# Designing a minibinder for a SUMO-like protein

The site on small ubiquitin-related modifier 2-like from Salvia hispanica poses a mixed chemical problem. An exposed strand offers backbone hydrogen bonds, and nonpolar side chains lie between it and a helix, but charged and polar groups surround them. A binder has to cover this surface while compensating for the water it displaces.

Target sequence: MADAKIEISFKNQAGEQMYVRVKVSTEIKRLLKSYCIQKHLEYGTVDFYLEGIRVPRIGTIGQAGLKDDDIIDVVAPVFGGGPSNPSC

Starting binder, 63 residues: PIIRRRYRMRLSSKDEPEVVEAEEEIQQTGPNTYTYIITYRLRGETIRLTVYKQGGRTIMEIQ

Here is the predicted structure of the unmutated complex.
């Protein structure tokens, strides 16, 4: 019942999507932190929006109202000068 | 071939400083199929991410 799995996606500012398969009983923090680790983003600097509304950081995926096929928009700050100089 | 990489991430969102070490492993799981396994610990729990491509999509499973 509470262990049903859904598939959601993250869509970054470049339009790149990553699909995530996760149980609705999973904490939303685990979902968001896992995305940040995989994308090498600092969790505290990234904003997540669902239909223009900031995704809650407390509770489970089900409590946050996330449903199958939802798309989470990811807004991350730009650090450094750009892609031409990754070593700075 | 197996490729392993370790990196540190800051996961804090409040007064809780969470710096985790993530380990990445790339395994060939088919003729042209690669699976990325990322492991990190959070609050004493080991979390495994399995990242792979299927039908042109990048899919992550969280365990």
């Amino acid at each position: 019942m509470a262990d049903a799995k859904i598939e959601i996606s993250f869509k970054n500012q470049a339009g790149e999507q990553m699909y995530v398969r996760v149980k609705v009983s999973t904490e939303i923090k685990r979902l968001l932190k896992s995305y940040c680790i995989q994308k090498h983003l600092e969790y505290g600097t990234v904003d997540f929006y669902l239909e223009g509304i900031r995704v809650p950081r407390i509770g489970t995926i089900g409590q946050a109202g996330l449903k199958d096929d939802d798309i989470i928009d990811v807004v991350a700050p730009v650090f450094g000068g750009g892609p031409s100089n990754p070593s700075c | 071939p197996i490729i392993r990489r370790r990196y540190r991430m800051r996961l804090s969102s409040k007064d809780e400083p969470e710096v985790v070490e993530a380990e990445e492993e790339i395994q060939q799981t088919g003729p042209n199929t690669y699976t990325y396994i990322i492991t990190y610990r959070l609050r004493g729990e080991t979390i495994r991410l399995t990242v792979y491509k299927q039908g042109g999509r990048t899919i992550m499973e969280i365990q």

The binder's fifth strand pairs with target Tyr19 and Arg21, while its other strands lie across the helix and the following loop. All structures and substitution effects here come from computational prediction, not measurement. Each mutant is made from, and compared with, the working design, the best one up to that point.

## Arginine 5 to tyrosine, arginine 10 to tryptophan, tyrosine 40 to tryptophan

This mutant is predicted to bind worse and is set aside. Binder Trp10, on the first strand, still rests against target Glu42 but cannot keep arginine's salt bridge. Binder Trp40 retains target Ile37 but loses tyrosine's hydrogen bond to Ser34. Position 5 has no steady contact either way, so the lost polar pairs are the likelier cause.

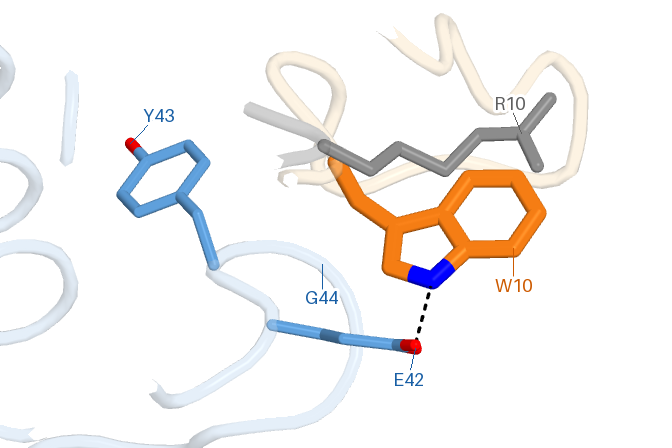
Arginine 10 to tryptophan, with the old side chain gray, the new one orange, and target Glu42, Tyr43 and Gly44 blue. Each close-up shows one of several predicted models, with close polar atoms joined by dashes; the text follows the consensus of the predictions, so the two can differ.

## Leucine 11 to methionine, serine 12 to asparagine, alanine 22 to isoleucine, glutamate 45 to arginine

The predicted effect is positive, and all four substitutions enter the working design. Binder loop residues Met11 and Asn12 gain backbone hydrogen bonds to target Gly44. On the second strand, Ile22 packs against target Ile37, which alanine only grazed. These gains may outweigh the change at binder position 45, where a salt bridge with target Arg30 becomes a meeting of like charges.

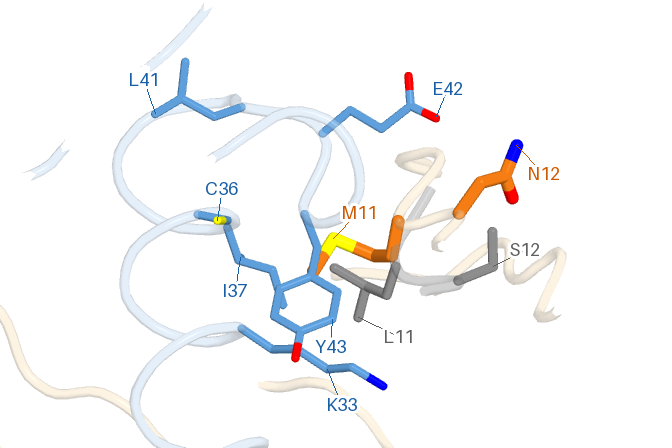
Leucine 11 to methionine and serine 12 to asparagine, beside target Lys33, Ile37, Glu42 and Tyr43.

## Serine 13 to glutamine, arginine 43 to lysine, arginine 45 to aspartate, threonine 58 to tryptophan

These substitutions are expected to hurt and are dropped. Binder Asp45 restores the salt bridge with target Arg30, and loop positions 13 and 43 behave as before. However, binder Trp58 loses threonine's contact with target Met18, and binder Ile62 loses a backbone bond to Arg21. Disturbed strand pairing may cost more than the charge pair returns.

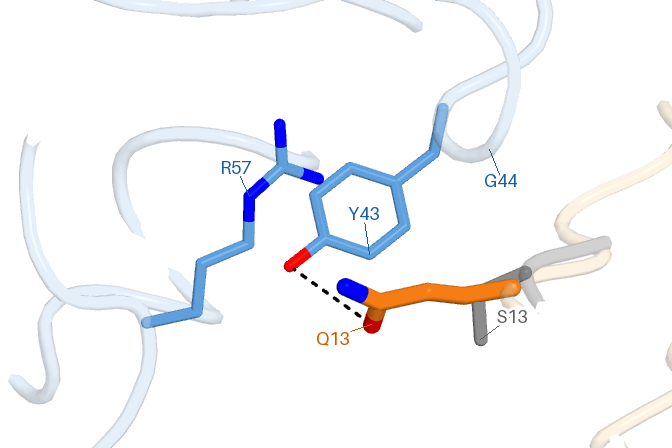
Serine 13 to glutamine, beside target Tyr43, Gly44 and Arg57.

## Isoleucine 47 to leucine, leucine 49 to alanine

The pair is predicted to diminish binding and is not kept. On the binder's fourth strand, Leu47 still lies against target Arg30, but Ala49 no longer reaches Ser34. Binder Met60 also loses target Gln38. Thinner packing over the helix is a plausible cause.

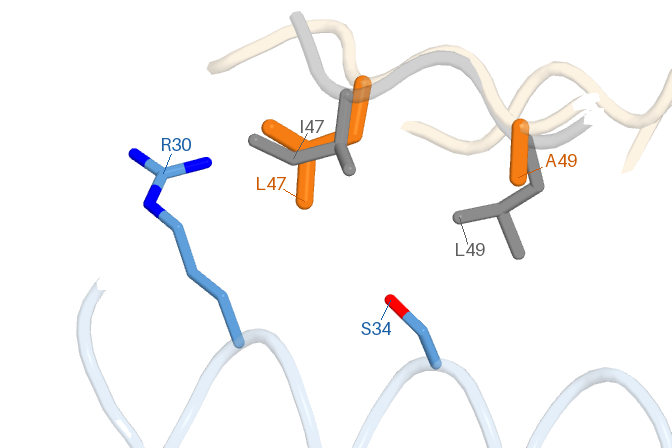
Isoleucine 47 to leucine and leucine 49 to alanine, with target Arg30 and Ser34.

## Arginine 43 to lysine, threonine 58 to methionine, glutamate 61 to asparagine

This mutant is predicted to be neutral, so the working design stands. Binder Met58 gives up target Met18 but keeps the backbone bond to Tyr19. Binder Asn61 trades contact with target Arg21 for a hydrogen bond to Lys5, while position 43 stays unengaged. The gains and losses appear to balance.

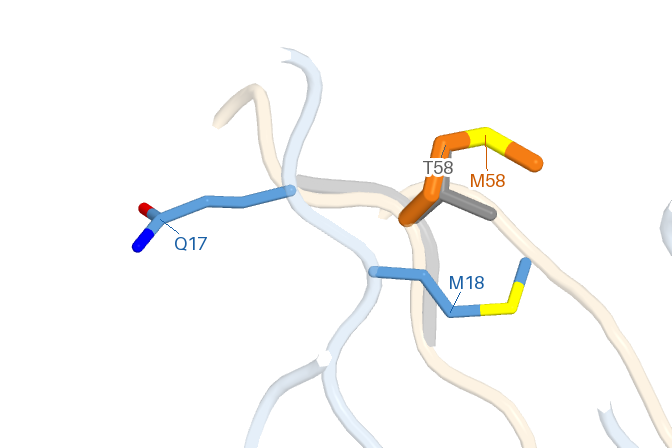
Threonine 58 to methionine, beside target Gln17 and Met18.

## Arginine 10 to glutamate, leucine 42 to isoleucine, methionine 60 to leucine

The predicted effect is negative, and nothing carries forward. Binder Met60 spans from target Met18 and Val20 on the strand to Ser34 and Gln38 on the helix; the shorter, branched leucine reaches only the strand. Binder Glu10 also puts an acid near target Glu42, while Ile42 keeps contact with target Lys33. Lost reach or like charges could be responsible.

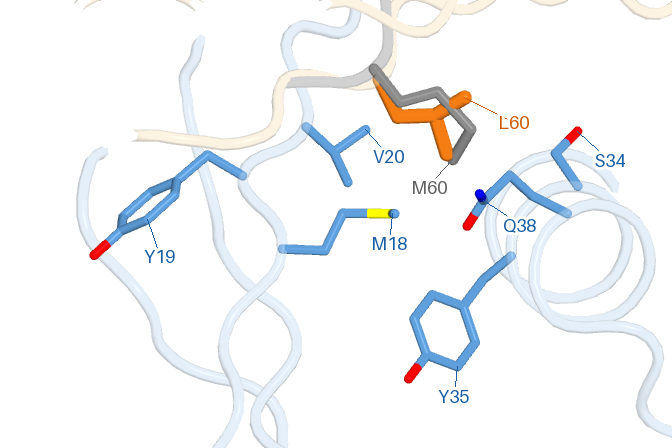
Methionine 60 to leucine, among target Met18, Val20, Ser34 and Gln38.

## Methionine 9 to valine, arginine 10 to tyrosine, asparagine 12 to leucine, glutamine 63 to phenylalanine

Predicted to be deleterious, this set is discarded. Binder Val9 loses methionine's packing against target Ile37 and His40, and binder Tyr7 leaves His40 too. Binder Leu12 exchanges the backbone bond to target Gly44 for contact with Glu42. The new aromatic rings make little or no contact, so they probably cannot offset a loosened first strand.

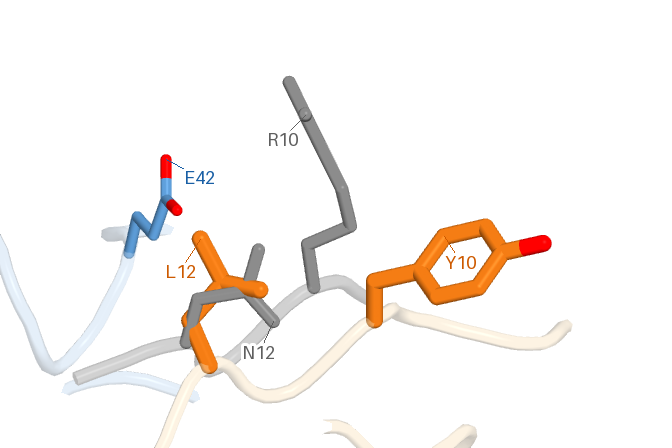
Asparagine 12 to leucine and arginine 10 to tyrosine, with target Glu42.

## Tyrosine 7 to glutamine, asparagine 12 to leucine, arginine 57 to glutamine, isoleucine 62 to valine

This mutant is predicted to bind far worse and is dropped. Its placement is too uncertain to assign contacts. In the working design, binder Tyr7, Asn12 and Arg57 meet target His40, Gly44 and Tyr19 respectively, and Ile62 nestles among target Val20, Val22 and Leu31. Several supports may weaken together, but none can be singled out.

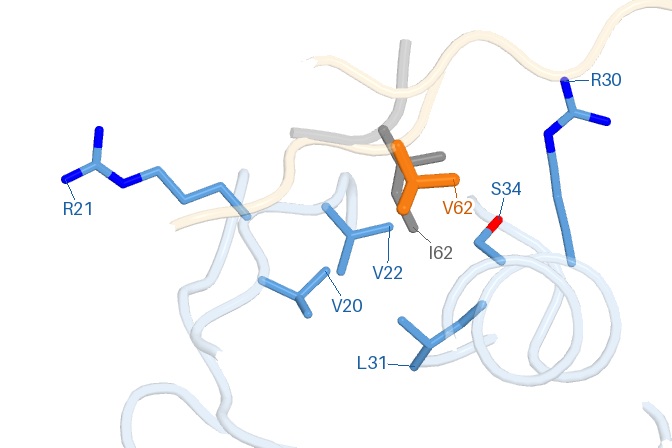
Isoleucine 62 to valine, with target Val20, Val22, Arg30, Leu31 and Ser34.

## Tyrosine 36 to arginine, leucine 42 to isoleucine, isoleucine 47 to threonine

Together these are predicted to boost binding, and they join the working design. On the binder's third strand, Arg36 hydrogen bonds to the backbone of target Gln38, where tyrosine had no lasting contact. Binder Thr47 replaces packing against target Arg30 with a hydrogen bond. Polar partners seem to suit this exposed helix, even though binder Ile42 now only brushes target Lys33.

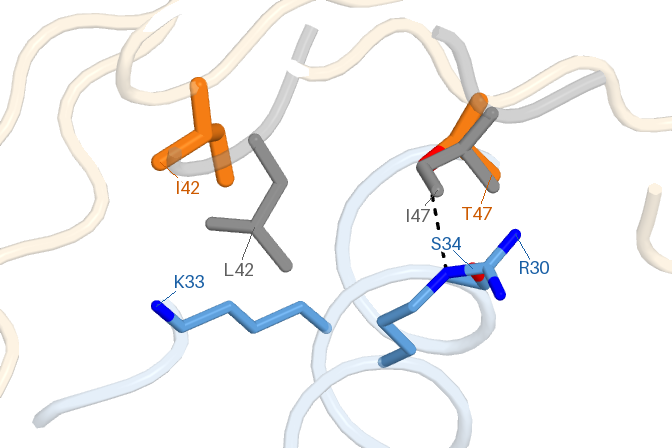
Isoleucine 47 to threonine and leucine 42 to isoleucine, with target Arg30, Lys33 and Ser34.

## Arginine 5 to leucine, tyrosine 40 to aspartate, glutamine 54 to aspartate, arginine 57 to tyrosine

The predicted effect is strongly negative, leaving the working design unchanged. Binder Asp40 loses target Ser34 and Ile37, Asp54 loses the hydrogen bond to target Arg21, and Tyr57 forfeits the salt bridge with target Glu7. The binder shifts, taking its Tyr7 and Met9 off target His40. Both aspartates may be too short to replace the original contacts.

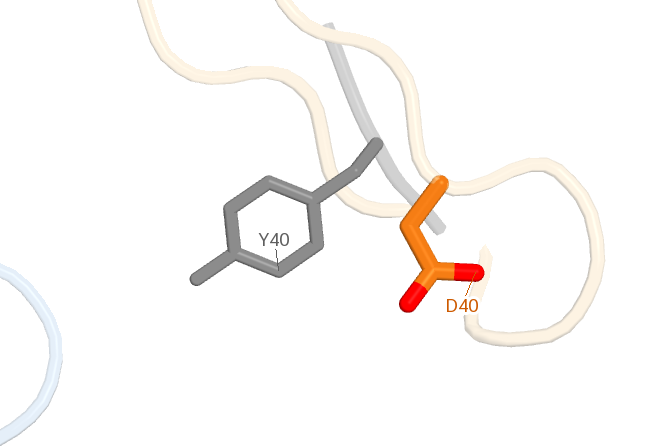
Tyrosine 40 to aspartate, with the old binder laid onto the new pose and no target residue close enough to draw.

## Leucine 49 to tyrosine, valine 51 to tryptophan

This pair is expected to hurt badly and is not adopted. Locally, contacts grow: binder Tyr49 adds a hydrogen bond to target Ser34, and Trp51 covers target Met18 and Gln38. Farther away, binder Met9 loses target Leu41, and Met11 loses its packing and backbone bond with target Tyr43. Bulky rings on the fourth strand may lever that edge away.

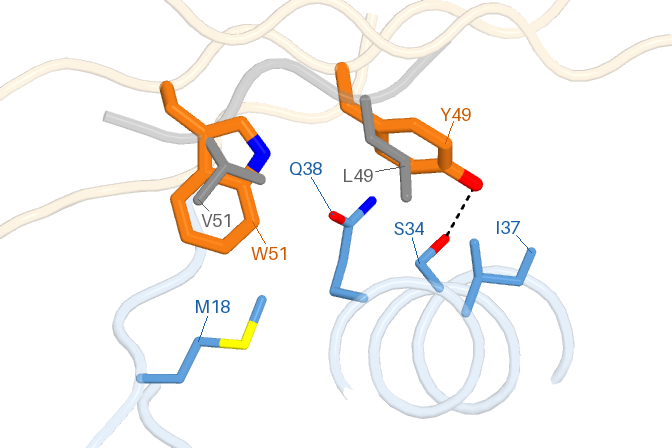
Leucine 49 to tyrosine and valine 51 to tryptophan, with target Met18, Ser34, Ile37 and Gln38.

## Methionine 9 to proline, lysine 14 to isoleucine, threonine 58 to isoleucine, glutamate 61 to tyrosine

The combination is predicted to diminish binding and is set aside. Binder Ile58 gains target Met18, Tyr61 hydrogen bonds to target Arg21, and position 14 remains unengaged. But binder Pro9 loses target Ile37, His40 and Leu41, and its neighbors Tyr7 and Met11 also shed contacts. Proline lacks both methionine's reach and a backbone NH, and probably distorts the first strand.

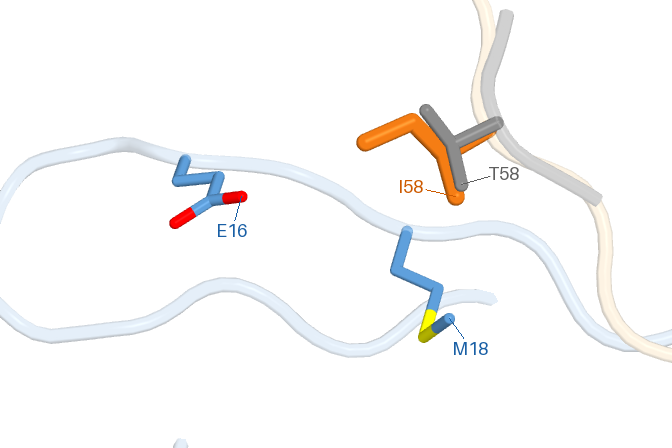
Threonine 58 to isoleucine, beside target Glu16 and Met18.

## Tyrosine 52 to alanine, arginine 57 to lysine, methionine 60 to arginine

These substitutions are predicted to be severely deleterious and are dropped. No reliable arrangement emerges, so only the old contacts offer clues. Alanine cannot supply binder Tyr52's hydrogen bond to target Arg21, and arginine at 60 would put a charge against nonpolar target Met18 and Val20.

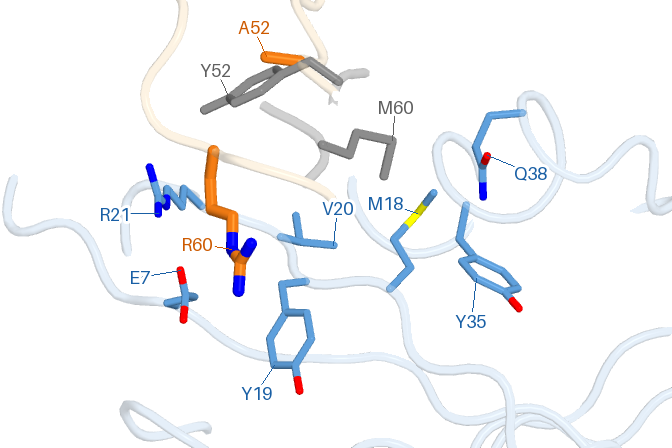
Methionine 60 to arginine and tyrosine 52 to alanine, laid onto the earlier pose beside target Met18, Val20, Arg21 and Gln38.

## Glutamine 27 to valine, glutamine 54 to glutamate

This mutant is predicted to bind far better and becomes the working design. Binder Glu54 turns a hydrogen bond with target Arg21 into a salt bridge, adding charge while keeping the reach that aspartate lacked. Binder Glu16 also replaces Glu18 as the partner of target Lys33. Position 27 has no steady contact, making Glu54 the likelier contributor, although no mutant separates the two.

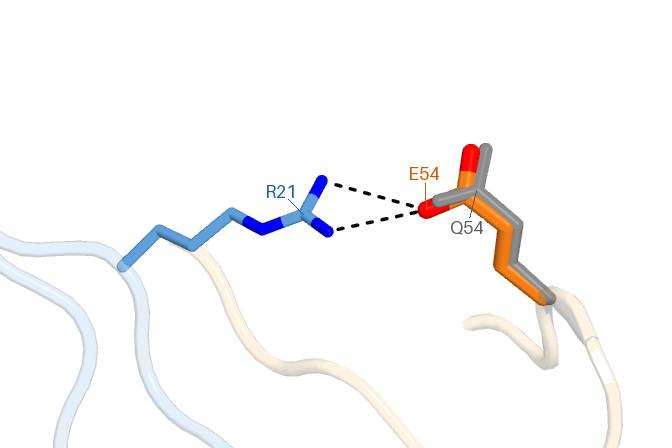
Glutamine 54 to glutamate, beside target Arg21.

## Isoleucine 22 to valine, valine 51 to glutamate, glutamate 54 to lysine, glutamine 63 to leucine

A large negative effect is predicted, and none of these is kept. Binder Lys54 loses the salt bridge with target Arg21, and binder Tyr52 loses its hydrogen bond there, consistent with charge repulsion. Binder position 63 also loses its bond to target Arg30. Binder Val22 retains target Ile37 and Glu51 gains target Gln38, apparently without compensating.

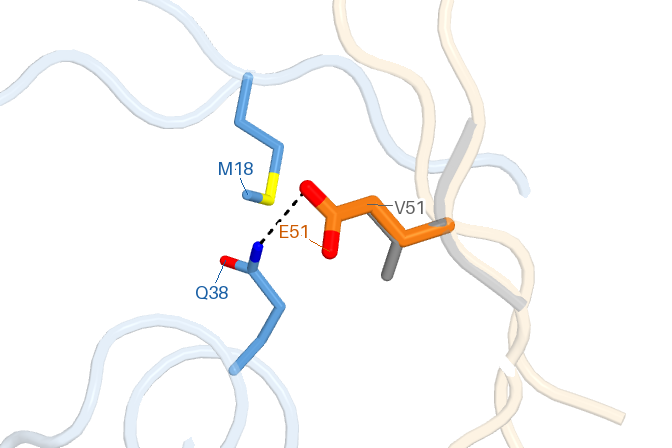
Valine 51 to glutamate, beside target Met18 and Gln38.

## Methionine 11 to isoleucine, glutamate 16 to tryptophan, isoleucine 22 to tyrosine, glutamate 54 to glutamine

This set is expected to hurt greatly and is discarded. Binder Trp16 loses the salt bridge with target Lys33, and Gln54 offers target Arg21 only a hydrogen bond. Binder Ile11 loses the backbone bond to target Gly44, while Tyr22 still meets target Ile37. Lost charge pairs and a looser loop probably share the cost.

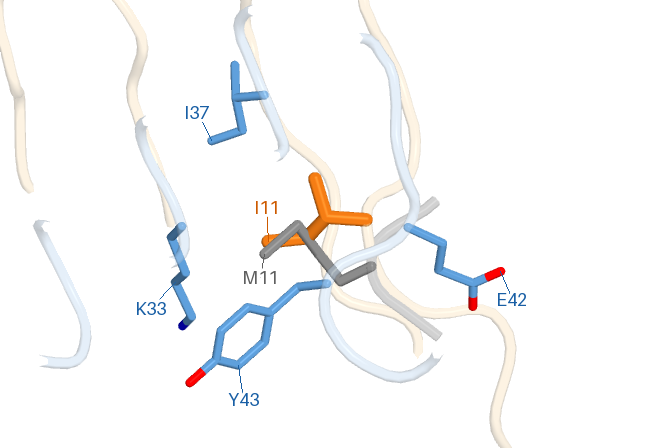
Methionine 11 to isoleucine, with target Lys33, Ile37, Glu42 and Tyr43.

## The design and its target

The best design overall is predicted to bind far better than the start and has a confidently modelled interface. Its new residues are Met11, Asn12, Ile22, Val27, Arg36, Ile42, Arg45, Thr47 and Glu54.

Final sequence: PIIRRRYRMRMNSKDEPEVVEIEEEIVQTGPNTYTRIITYRIRGRTTRLTVYKEGGRTIMEIQ

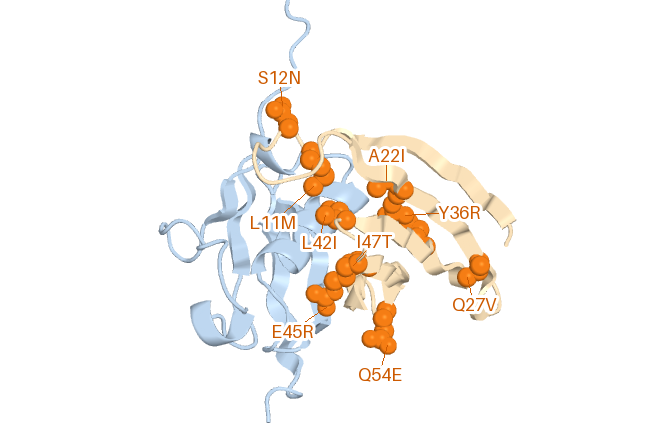
The final complex, with the target pale blue, the binder pale orange, and side chains that differ from the start as orange spheres.

The predictions favor a binder strand paired with target Tyr19 and Arg21, with nonpolar Met60 and Ile62 reaching between the target's strand and helix. Over the helix and adjoining loop, they favor flexible methionines at binder positions 9 and 11, medium aliphatic side chains at 22 and 49, and tyrosines at 7 and 40. The binder's loop should keep its backbone bonds to target Tyr43 and Gly44.

Around this core, the predictions favor polar groups with enough reach: binder Glu54 and Tyr52 for target Arg21, Glu16 for target Lys33, Arg57 for target Glu7, Thr47 for target Arg30, and Arg36 for the backbone of target Gln38. Because substitutions come in groups, each preference is an inference. On that basis, the predictions argue against shortening binder positions 9, 40, 49, 60 or 62, placing positive charge at 54 or 60, and crowding 49 and 51 with large rings.